# Interface mutations in a nanobody designed against a putative quinol monooxygenase

Target, a putative quinol monooxygenase from Streptosporangiales: MLIVIGTGRPLPERREEFLRAAQAMAEATRGDAGCLSYGFLGSIDDDTVVSLEVWTDRAALDAHLEHPHTRDFLSHAARLTDGTSDLAVYDAHRTDHPAQSADAG

Starting nanobody (VHH): QVQLQESGGGLVQAGGSLRLSCAVSGSKHPIFEMGWYRQAPGKQREFVASINILGGTKYRDSVKGRFTISRDNAKNTVYLQMNSLKPEDTAVYYCNAADLETLGRGDDGGYWGQGTQVTVSS

Modelled complex:
Amino acid sequence: MLIVIGTGRPLPERREEFLRAAQAMAEATRGDAGCLSYGFLGSIDDDTVVSLEVWTDRAALDAHLEHPHTRDFLSHAARLTDGTSDLAVYDAHRTDHPAQSADAG
Amino acid sequence: QVQLQESGGGLVQAGGSLRLSCAVSGSKHPIFEMGWYRQAPGKQREFVASINILGGTKYRDSVKGRFTISRDNAKNTVYLQMNSLKPEDTAVYYCNAADLETLGRGDDGGYWGQGTQVTVSS
Repeated sequence: MLIVIGTGRPLPERREEFLRAAQAMAEATRGDAGCLSYGFLGSIDDDTVVSLEVWTDRAALDAHLEHPHTRDFLSHAARLTDGTSDLAVYDAHRTDHPAQSADAG
Repeated sequence: QVQLQESGGGLVQAGGSLRLSCAVSGSKHPIFEMGWYRQAPGKQREFVASINILGGTKYRDSVKGRFTISRDNAKNTVYLQMNSLKPEDTAVYYCNAADLETLGRGDDGGYWGQGTQVTVSS
């Protein structure tokens, strides 16, 4: 299971345009195979927008990144932000599912 | 087979400009980061600029304000616009690209081009 966290800071004069594009992206992405969760969040403290994504596996994430709606959004969004955007990808396991307990040590 | 093809190098006088291009072909996986490194004779290869899949950029301090990196995701191509060139910018410039598995492995990871010579005369 992959967790993907993206951050971006929209240019102040382009913020509404960025948010509309992000909303359309999220709606399209929830239909992508292997998308378990996808959404955009606003920071309380500043103008940073955060994407929080959960994918079943790497193949699902790779396929998502090649979809036209994703490629179009990424190209468009890059022009609407201040160049400080970043992406982190985590290989993750939900620890509240104890069906397979690890042995000590 | 992933291939990187640089172009746009050449000879230019100090103060001049060049635009480097690098096209990535044959990748089965999305390219998360693309960038440029350079190596002058007798020196170690050094980072110049990078751009990630979200459009976030990083620059070596000595090129900030003079060089601009950009990418065209539809063409899987990265560009380096080099303005106000100085003799110390003389080097072979190498394109680098990384997918999810190779991301963050420095100059030992990812895919590399053959390099393009940039020569800045005084």

The site spans a helical face of the target, including Arg58, Asp62, Leu65 and Leu74, and a neighbouring loop and strand running from Gly83 to Val89. Of the nanobody's three binding loops, CDR1 lies near target Asp62 and Leu65, CDR2 follows the loop and strand, and CDR3 reaches Arg58 and Val89. Residues are numbered sequentially along each chain, without an antibody numbering scheme.

All structures and outcomes here are computed predictions, not experimental results. Each candidate is made from, and compared with, the best design so far, called the parent sequence.

## CDR3 beside target Arg58 and CDR2 beside target Ser85

The binder is altered by mutating leucine 100 to arginine in CDR3, and its predicted grip on the target loosens. Leu100 rests against target Arg58 and Val89. Arginine keeps both contacts but brings its positive charge close to that of Arg58, so repulsion is the likely cost. Leucine stays.

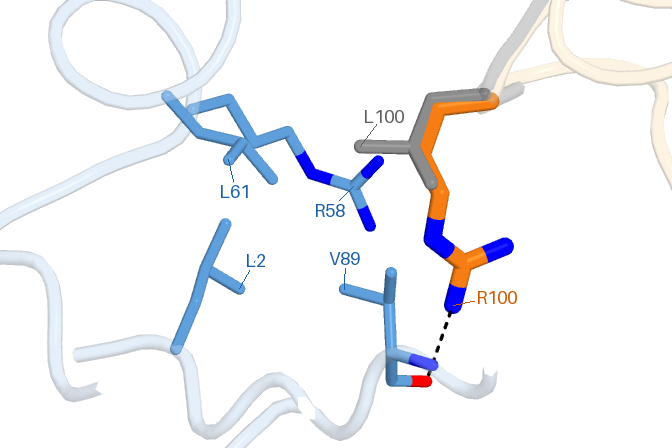
Leucine 100 to arginine, with the old side chain in gray, the new one in orange, and target Leu2, Arg58, Leu61 and Val89 in blue. The close-ups each come from a single predicted structure, whose polar contacts are dashed; the text follows the consensus of the predictions, so the two can differ.

Versus the parent sequence, the candidate with asparagine 52 to tyrosine in CDR2 is predicted to be much the weaker binder. Asn52 hydrogen bonds to the backbone of target Ser85, whereas the tyrosine candidate cannot be placed reliably on the target. A bulky ring probably cannot reproduce the close polar contact of a short amide, and the mutation is dropped.

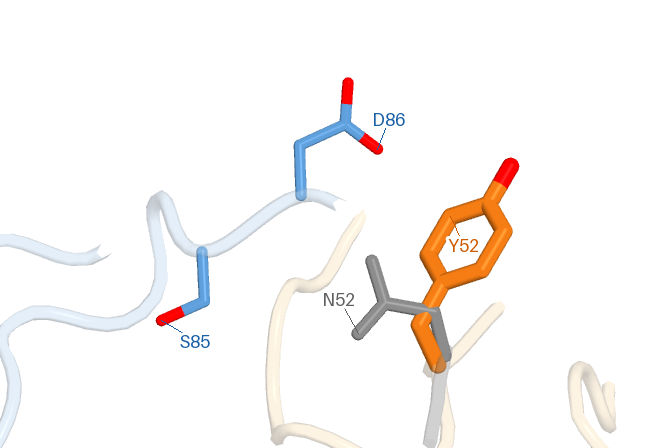
Asparagine 52 to tyrosine, overlaid on the parent's pose, with target Ser85 and Asp86.

When glycine 56 to aspartate in CDR2, together with leucine 100 to arginine, is set against the parent sequence, a large predicted advantage goes to the parent, which is retained. Gly56 normally grazes target Gly83 and Ser85, and Leu100 meets Arg58 and Val89, but this candidate has no dependable bound arrangement. Arg100 alone is less damaging, which suggests that Asp56 adds to the harm.

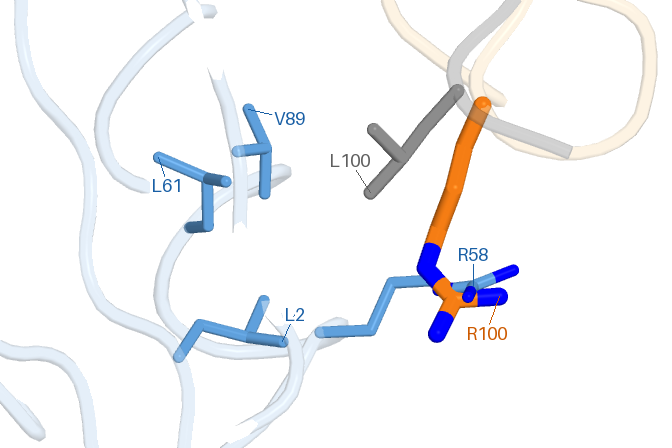
Leucine 100 to arginine, overlaid on the parent's pose, with target Leu2, Arg58, Leu61 and Val89.

In the candidate with glycine 55 to serine in CDR2, predicted recognition of the target is better. Either residue only brushes target Ala78 and Gly83. The changes lie nearby: binder Asn52 gains a hydrogen bond to target Asp86, while binder Ile53 loses contact with target Leu74. Serine, being less flexible than glycine, may act indirectly by shaping the loop. Ser55 enters the parent sequence.

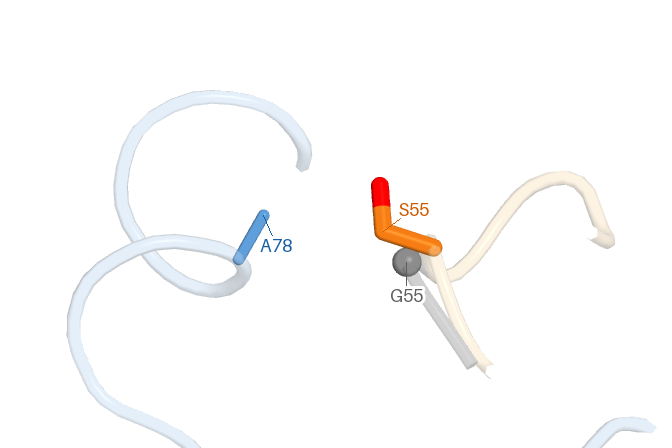
Glycine 55 to serine, with target Ala78.

## CDR1 on the helical face and CDR3 at target Val89

With proline 30 to alanine and phenylalanine 32 to leucine in CDR1, modelled binding improves relative to the parent sequence. Pro30 lies against target Asp62, Leu65 and Glu66. Alanine keeps the Leu65 and Glu66 contacts and forms a backbone hydrogen bond to Asp62, something proline, lacking an amide hydrogen, cannot donate. Leu32 only skims target Leu65 and Leu87, where the phenylalanine sat snugly.

Elsewhere, binder His29 settles against target Asp62, binder Ile53 regains target Leu74, and the backbone of binder Leu100 hydrogen bonds to target Arg58. This comparison alone cannot divide the credit, and both mutations are carried forward.

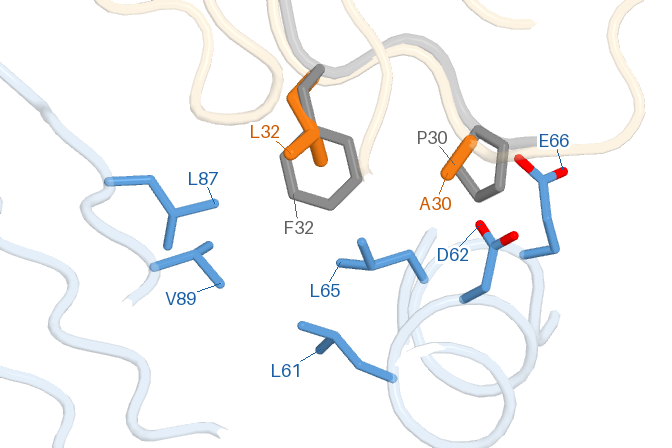
Proline 30 to alanine and phenylalanine 32 to leucine, with target Asp62, Leu65, Glu66 and Leu87.

Leucine 103 to proline in CDR3 leaves the nanobody about as good a binder in the prediction. Leu103 leans on target Val89, while proline makes no lasting contact, and the backbone bond from binder Leu100 to target Arg58 also disappears. These contacts appear dispensable here. Without a gain, the parent sequence stands.

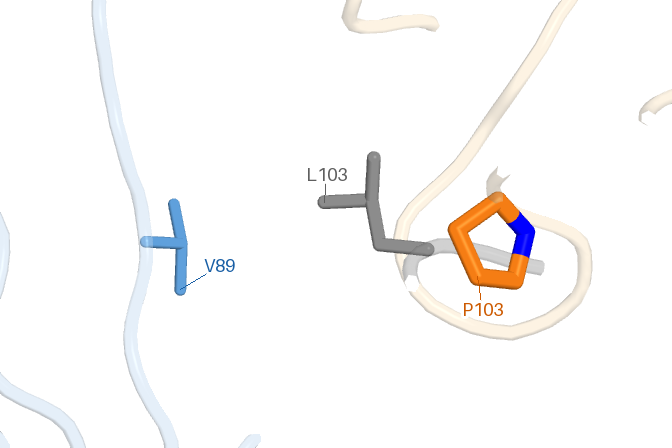
Leucine 103 to proline, with target Val89.

## The target's loop and strand

Mutating binder lysine 58 to tyrosine in CDR2 greatly loosens the predicted grip on the target. The lysine makes only glancing contact with target Asp86, yet the tyrosine candidate finds no well-defined position. So light a contact does not explain so large an effect, although lost charge attraction or the ring's bulk may contribute. Lysine is kept.

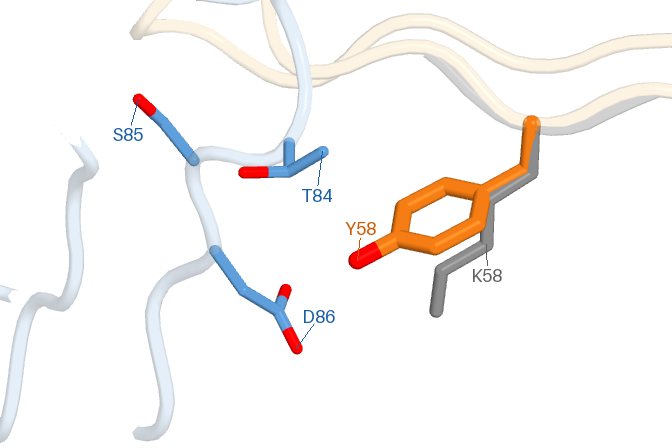
Binder lysine 58 to tyrosine, overlaid on the parent's pose, with target Thr84, Ser85 and Asp86.

Versus the parent sequence, the candidate combining glycine 56 to leucine with lysine 58 to tyrosine is expected to bind far more weakly. The original residues lightly touch target Gly83, Ser85 and Asp86, and no reliable complex emerges with their replacements. Tyr58 does this by itself, so the discarded pair says little about Leu56.

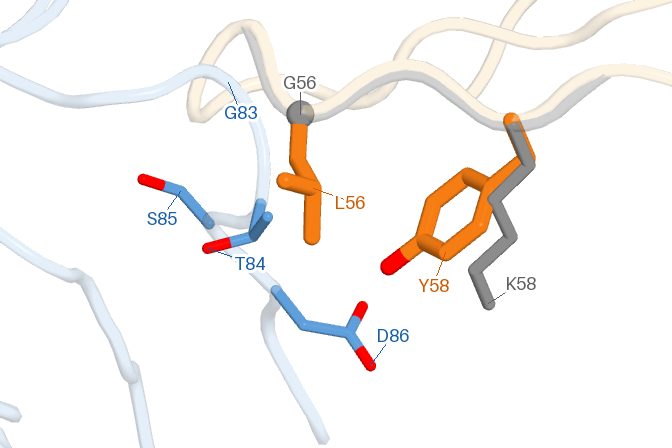
Glycine 56 to leucine and lysine 58 to tyrosine, overlaid on the parent's pose, with target Gly83 through Asp86.

Between leucine 103 to tryptophan and the parent sequence, predicted binding is roughly a tie. The larger side chain keeps leucine's contact with target Val89 and extends to Leu87, with no evident benefit. Taken with the proline result, this suggests that position 103 is tolerant, and it remains leucine.

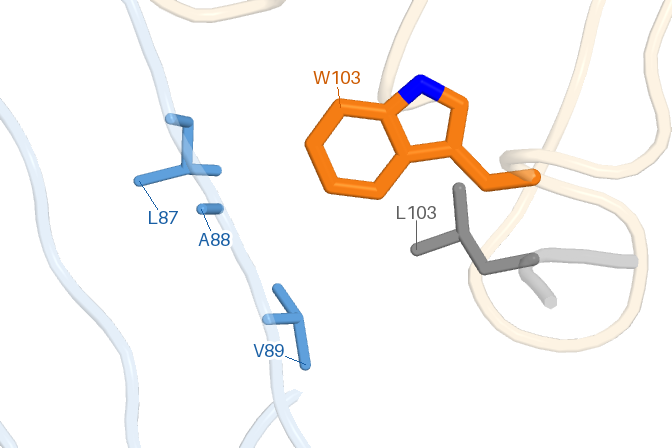
Leucine 103 to tryptophan, with target Leu87, Ala88 and Val89.

In the candidate with glycine 56 to isoleucine, computed recognition of the target is far poorer. Glycine's light contact with target Gly83 and Ser85 gives way to a complex too uncertain to interpret. Here the loss belongs to position 56 alone. Glycine, which is retained, may allow a backbone turn or a close approach that a side chain disturbs.

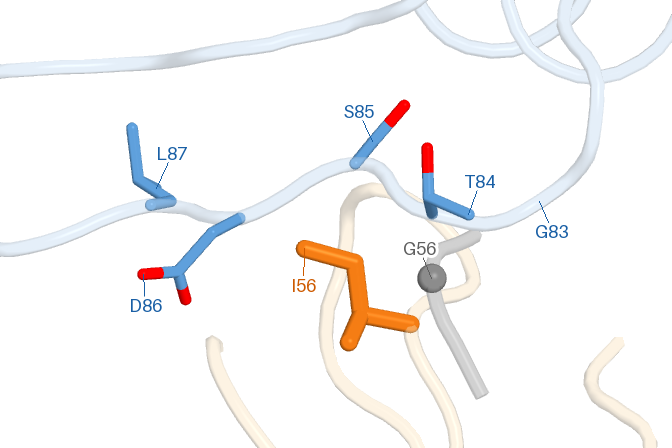
Glycine 56 to isoleucine, with target Gly83 through Leu87.

With asparagine 52 to serine, predicted binding deteriorates sharply. Asn52 hydrogen bonds to both the Ser85 backbone and Asp86 of the target, whereas serine scarcely reaches them. Binder Ala30 also loses contact with target Glu66. Since both the smaller serine and the larger tyrosine fare badly, the length and bonding pattern of the amide probably matter. Asparagine stays.

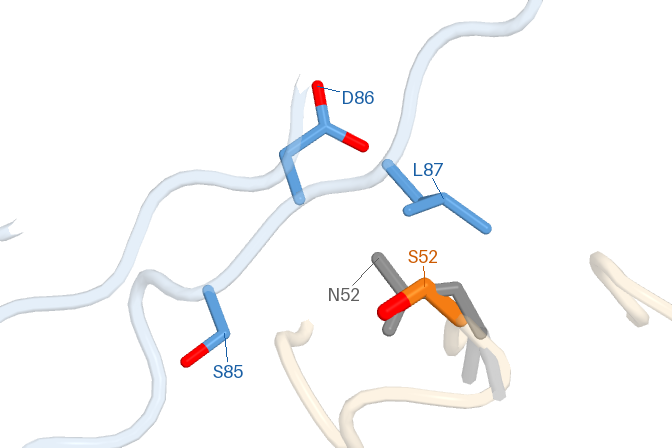
Asparagine 52 to serine, with target Ser85, Asp86 and Leu87.

## The helical face and the backbone contact at target Gly83

Alanine 30 to proline, a return to the starting residue, leaves the nanobody an about equally good binder in the model. Proline rests against target Asp62, Leu65 and Glu66 without alanine's backbone hydrogen bond. Binder His29 and Leu100 lose their packing against Asp62, and Leu100 loses its backbone bond to target Arg58. The tie suggests that Leu32, still present here, supplies most of the earlier CDR1 gain, perhaps by letting neighbouring residues seat better. The parent sequence keeps Ala30.

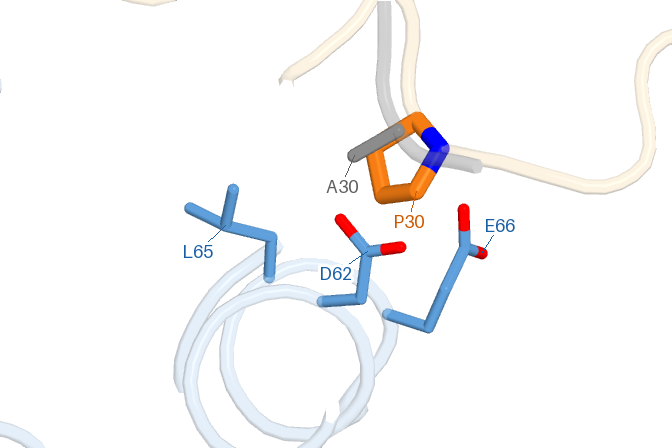
Alanine 30 to proline, with target Asp62, Leu65 and Glu66.

The binder is altered by glycine 56 to tyrosine and threonine 57 to leucine, and its modelled grip becomes much looser. In the parent, Gly56 skirts target Gly83 and Ser85, and Thr57 shares a main-chain hydrogen bond with Gly83. The candidate has no trustworthy placement and is set aside. The result fits the sensitivity of position 56, but the effect of Leu57 cannot be separated.

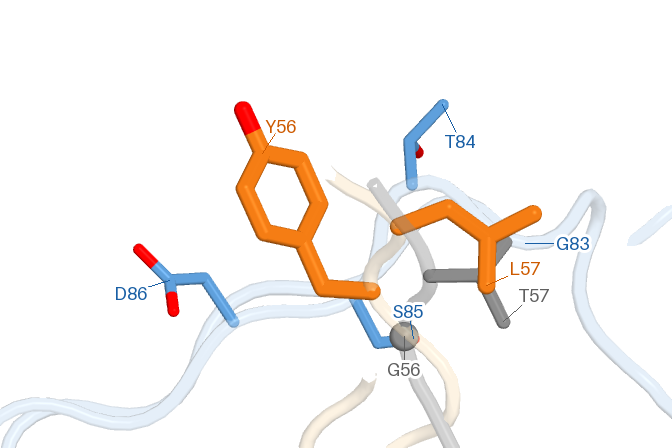
Glycine 56 to tyrosine and threonine 57 to leucine, with target Gly83 through Asp86.

Versus the parent sequence, the candidate with leucine 100 to serine is predicted to be the stronger binder. Leu100 contacts target Leu61, Asp62 and Val89 and bonds to Arg58 through its backbone. Serine keeps the Val89 contact and makes its own hydrogen bond to Arg58.

CDR1 adjusts as well: His29 now lies against target Arg58 and hydrogen bonds to it, while Ala30 trades packing against target Glu66 for Asp62. A small, neutral hydroxyl plausibly suits this charged patch better than either hydrophobic leucine or positive arginine. Ser100 joins the parent sequence.

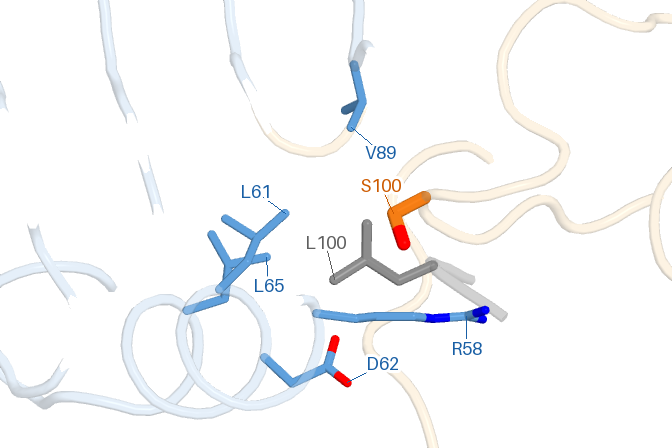
Leucine 100 to serine, with target Arg58, Leu61, Asp62, Leu65 and Val89.

## Binder position 54 against the target strand

For leucine 54 to glutamate in CDR2, the predicted advantage goes to the parent sequence. Leu54 fits against target Ser85, Asp86 and Leu87. Glutamate touches these only faintly, along with target Gly6, Thr7, Ser51 and Leu74, and binder Asn52 loses its Asp86 hydrogen bond and its Leu87 contact. Binder Glu33 no longer sits near the like-charged Asp86, but any relief is insufficient. A carboxylate is probably ill suited to a partly hydrophobic spot beside an aspartate, and leucine remains.

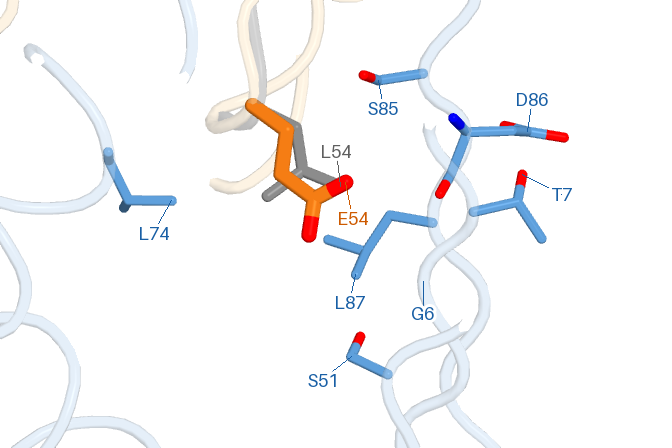
Leucine 54 to glutamate, with target Gly6, Thr7, Ser51, Leu74 and Ser85 through Leu87.

In the candidate with leucine 54 to phenylalanine and glycine 56 to arginine, predicted recognition is far poorer. Phenylalanine keeps leucine's contacts and adds target Leu74. Where glycine hardly met the target, arginine lies along Thr84 and Ser85, hydrogen bonds to the Thr84 backbone and forms a salt bridge with Asp86. Binder Glu33 again moves clear of Asp86.

However, binder Thr57 loses its main-chain bond to target Gly83, and binder Asn52 loses target Leu87. Accommodating a side chain at position 56 may displace the loop at a cost that new contacts cannot repay, though neither mutation is tested alone. Neither is kept.

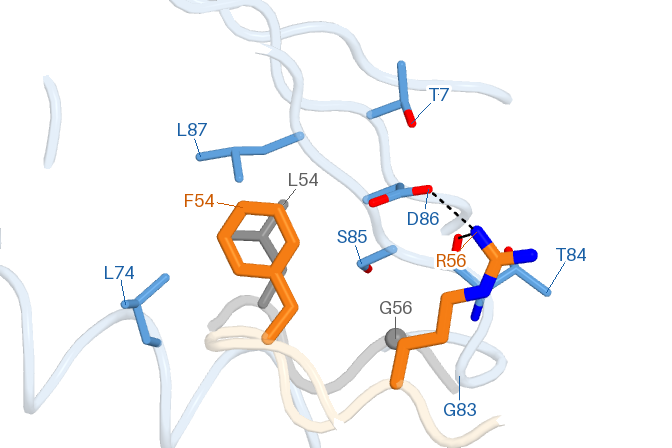
Leucine 54 to phenylalanine and glycine 56 to arginine, with target Thr7, Leu74 and Gly83 through Leu87.

With histidine 29 to arginine in CDR1 and leucine 54 to tyrosine, predicted binding persists essentially unchanged. Arg29 still lies against target Arg58 and Asp62, but it loses histidine's hydrogen bonds to them and puts a like charge beside Arg58. The salt bridges from binder Asp99 and Glu101 to that arginine also disappear. Tyr54 keeps target Asp86 and Leu87, exchanges Ser85 for Leu74, and hydrogen bonds to target Glu53. A gain at one position may offset a loss at the other, or both may be neutral. The parent sequence stands.

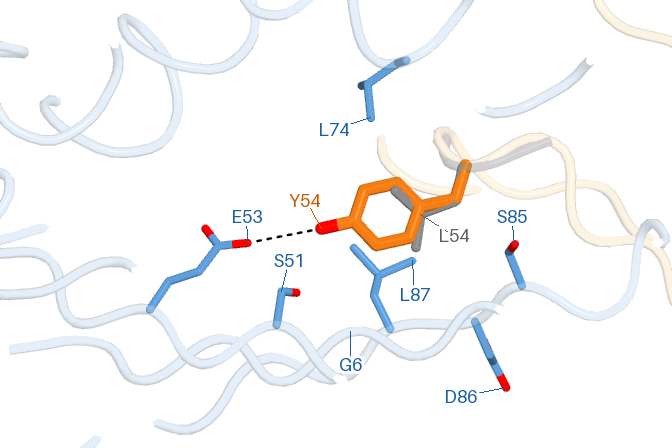
Leucine 54 to tyrosine, with target Glu53, Leu74 and Ser85 through Leu87.

## The whole interface

The best design carries proline 30 to alanine, phenylalanine 32 to leucine, glycine 55 to serine and leucine 100 to serine. It is predicted to bind far better than the starting nanobody, and its interface is modelled with confidence.

Final sequence: QVQLQESGGGLVQAGGSLRLSCAVSGSKHAILEMGWYRQAPGKQREFVASINILSGTKYRDSVKGRFTISRDNAKNTVYLQMNSLKPEDTAVYYCNAADSETLGRGDDGGYWGQGTQVTVSS

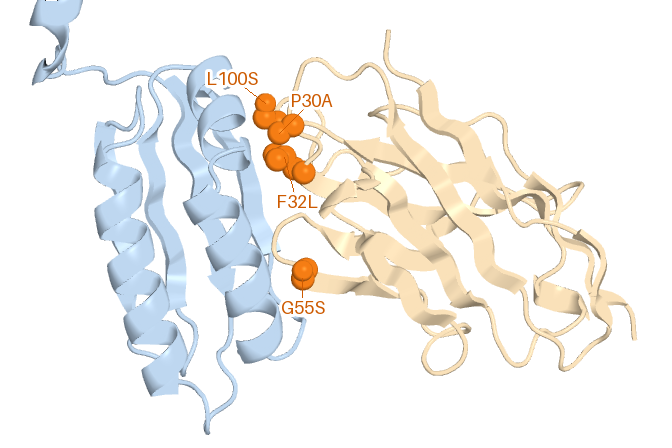
The final complex, with the target in pale blue, the binder in pale orange and the side chains that differ from the start as orange spheres.

The predictions chiefly favor a CDR2 that fits closely along target Gly83 to Leu87. Binder Asn52 supplies an amide for the Ser85 backbone and Asp86, Thr57 pairs its main chain with Gly83, and Gly56 is best left without a side chain. Binder Lys58 forms a salt bridge with Asp86 in the final complex. Hydrophobic Ile53 and Leu54 between them cover target Leu65, Leu74 and Leu87, and serine is preferred to glycine at position 55.

On the helical face, the predictions favor polar and acidic partners for target Arg58: hydrogen bonds from binder His29 and Ser100, and salt bridges from Asp99 and Glu101. His29 and the Ala30 backbone also engage target Asp62. Leucine appears preferable to phenylalanine at binder position 32, while positions 30 and 103 tolerate the alternatives tried.

The predictions disfavor a positive charge at binder position 100, a negative charge at 54, tyrosine at 58, and replacement of Asn52 or Gly56. Extra side-chain contacts appear to be worth less against this target than an undisturbed CDR2 backbone.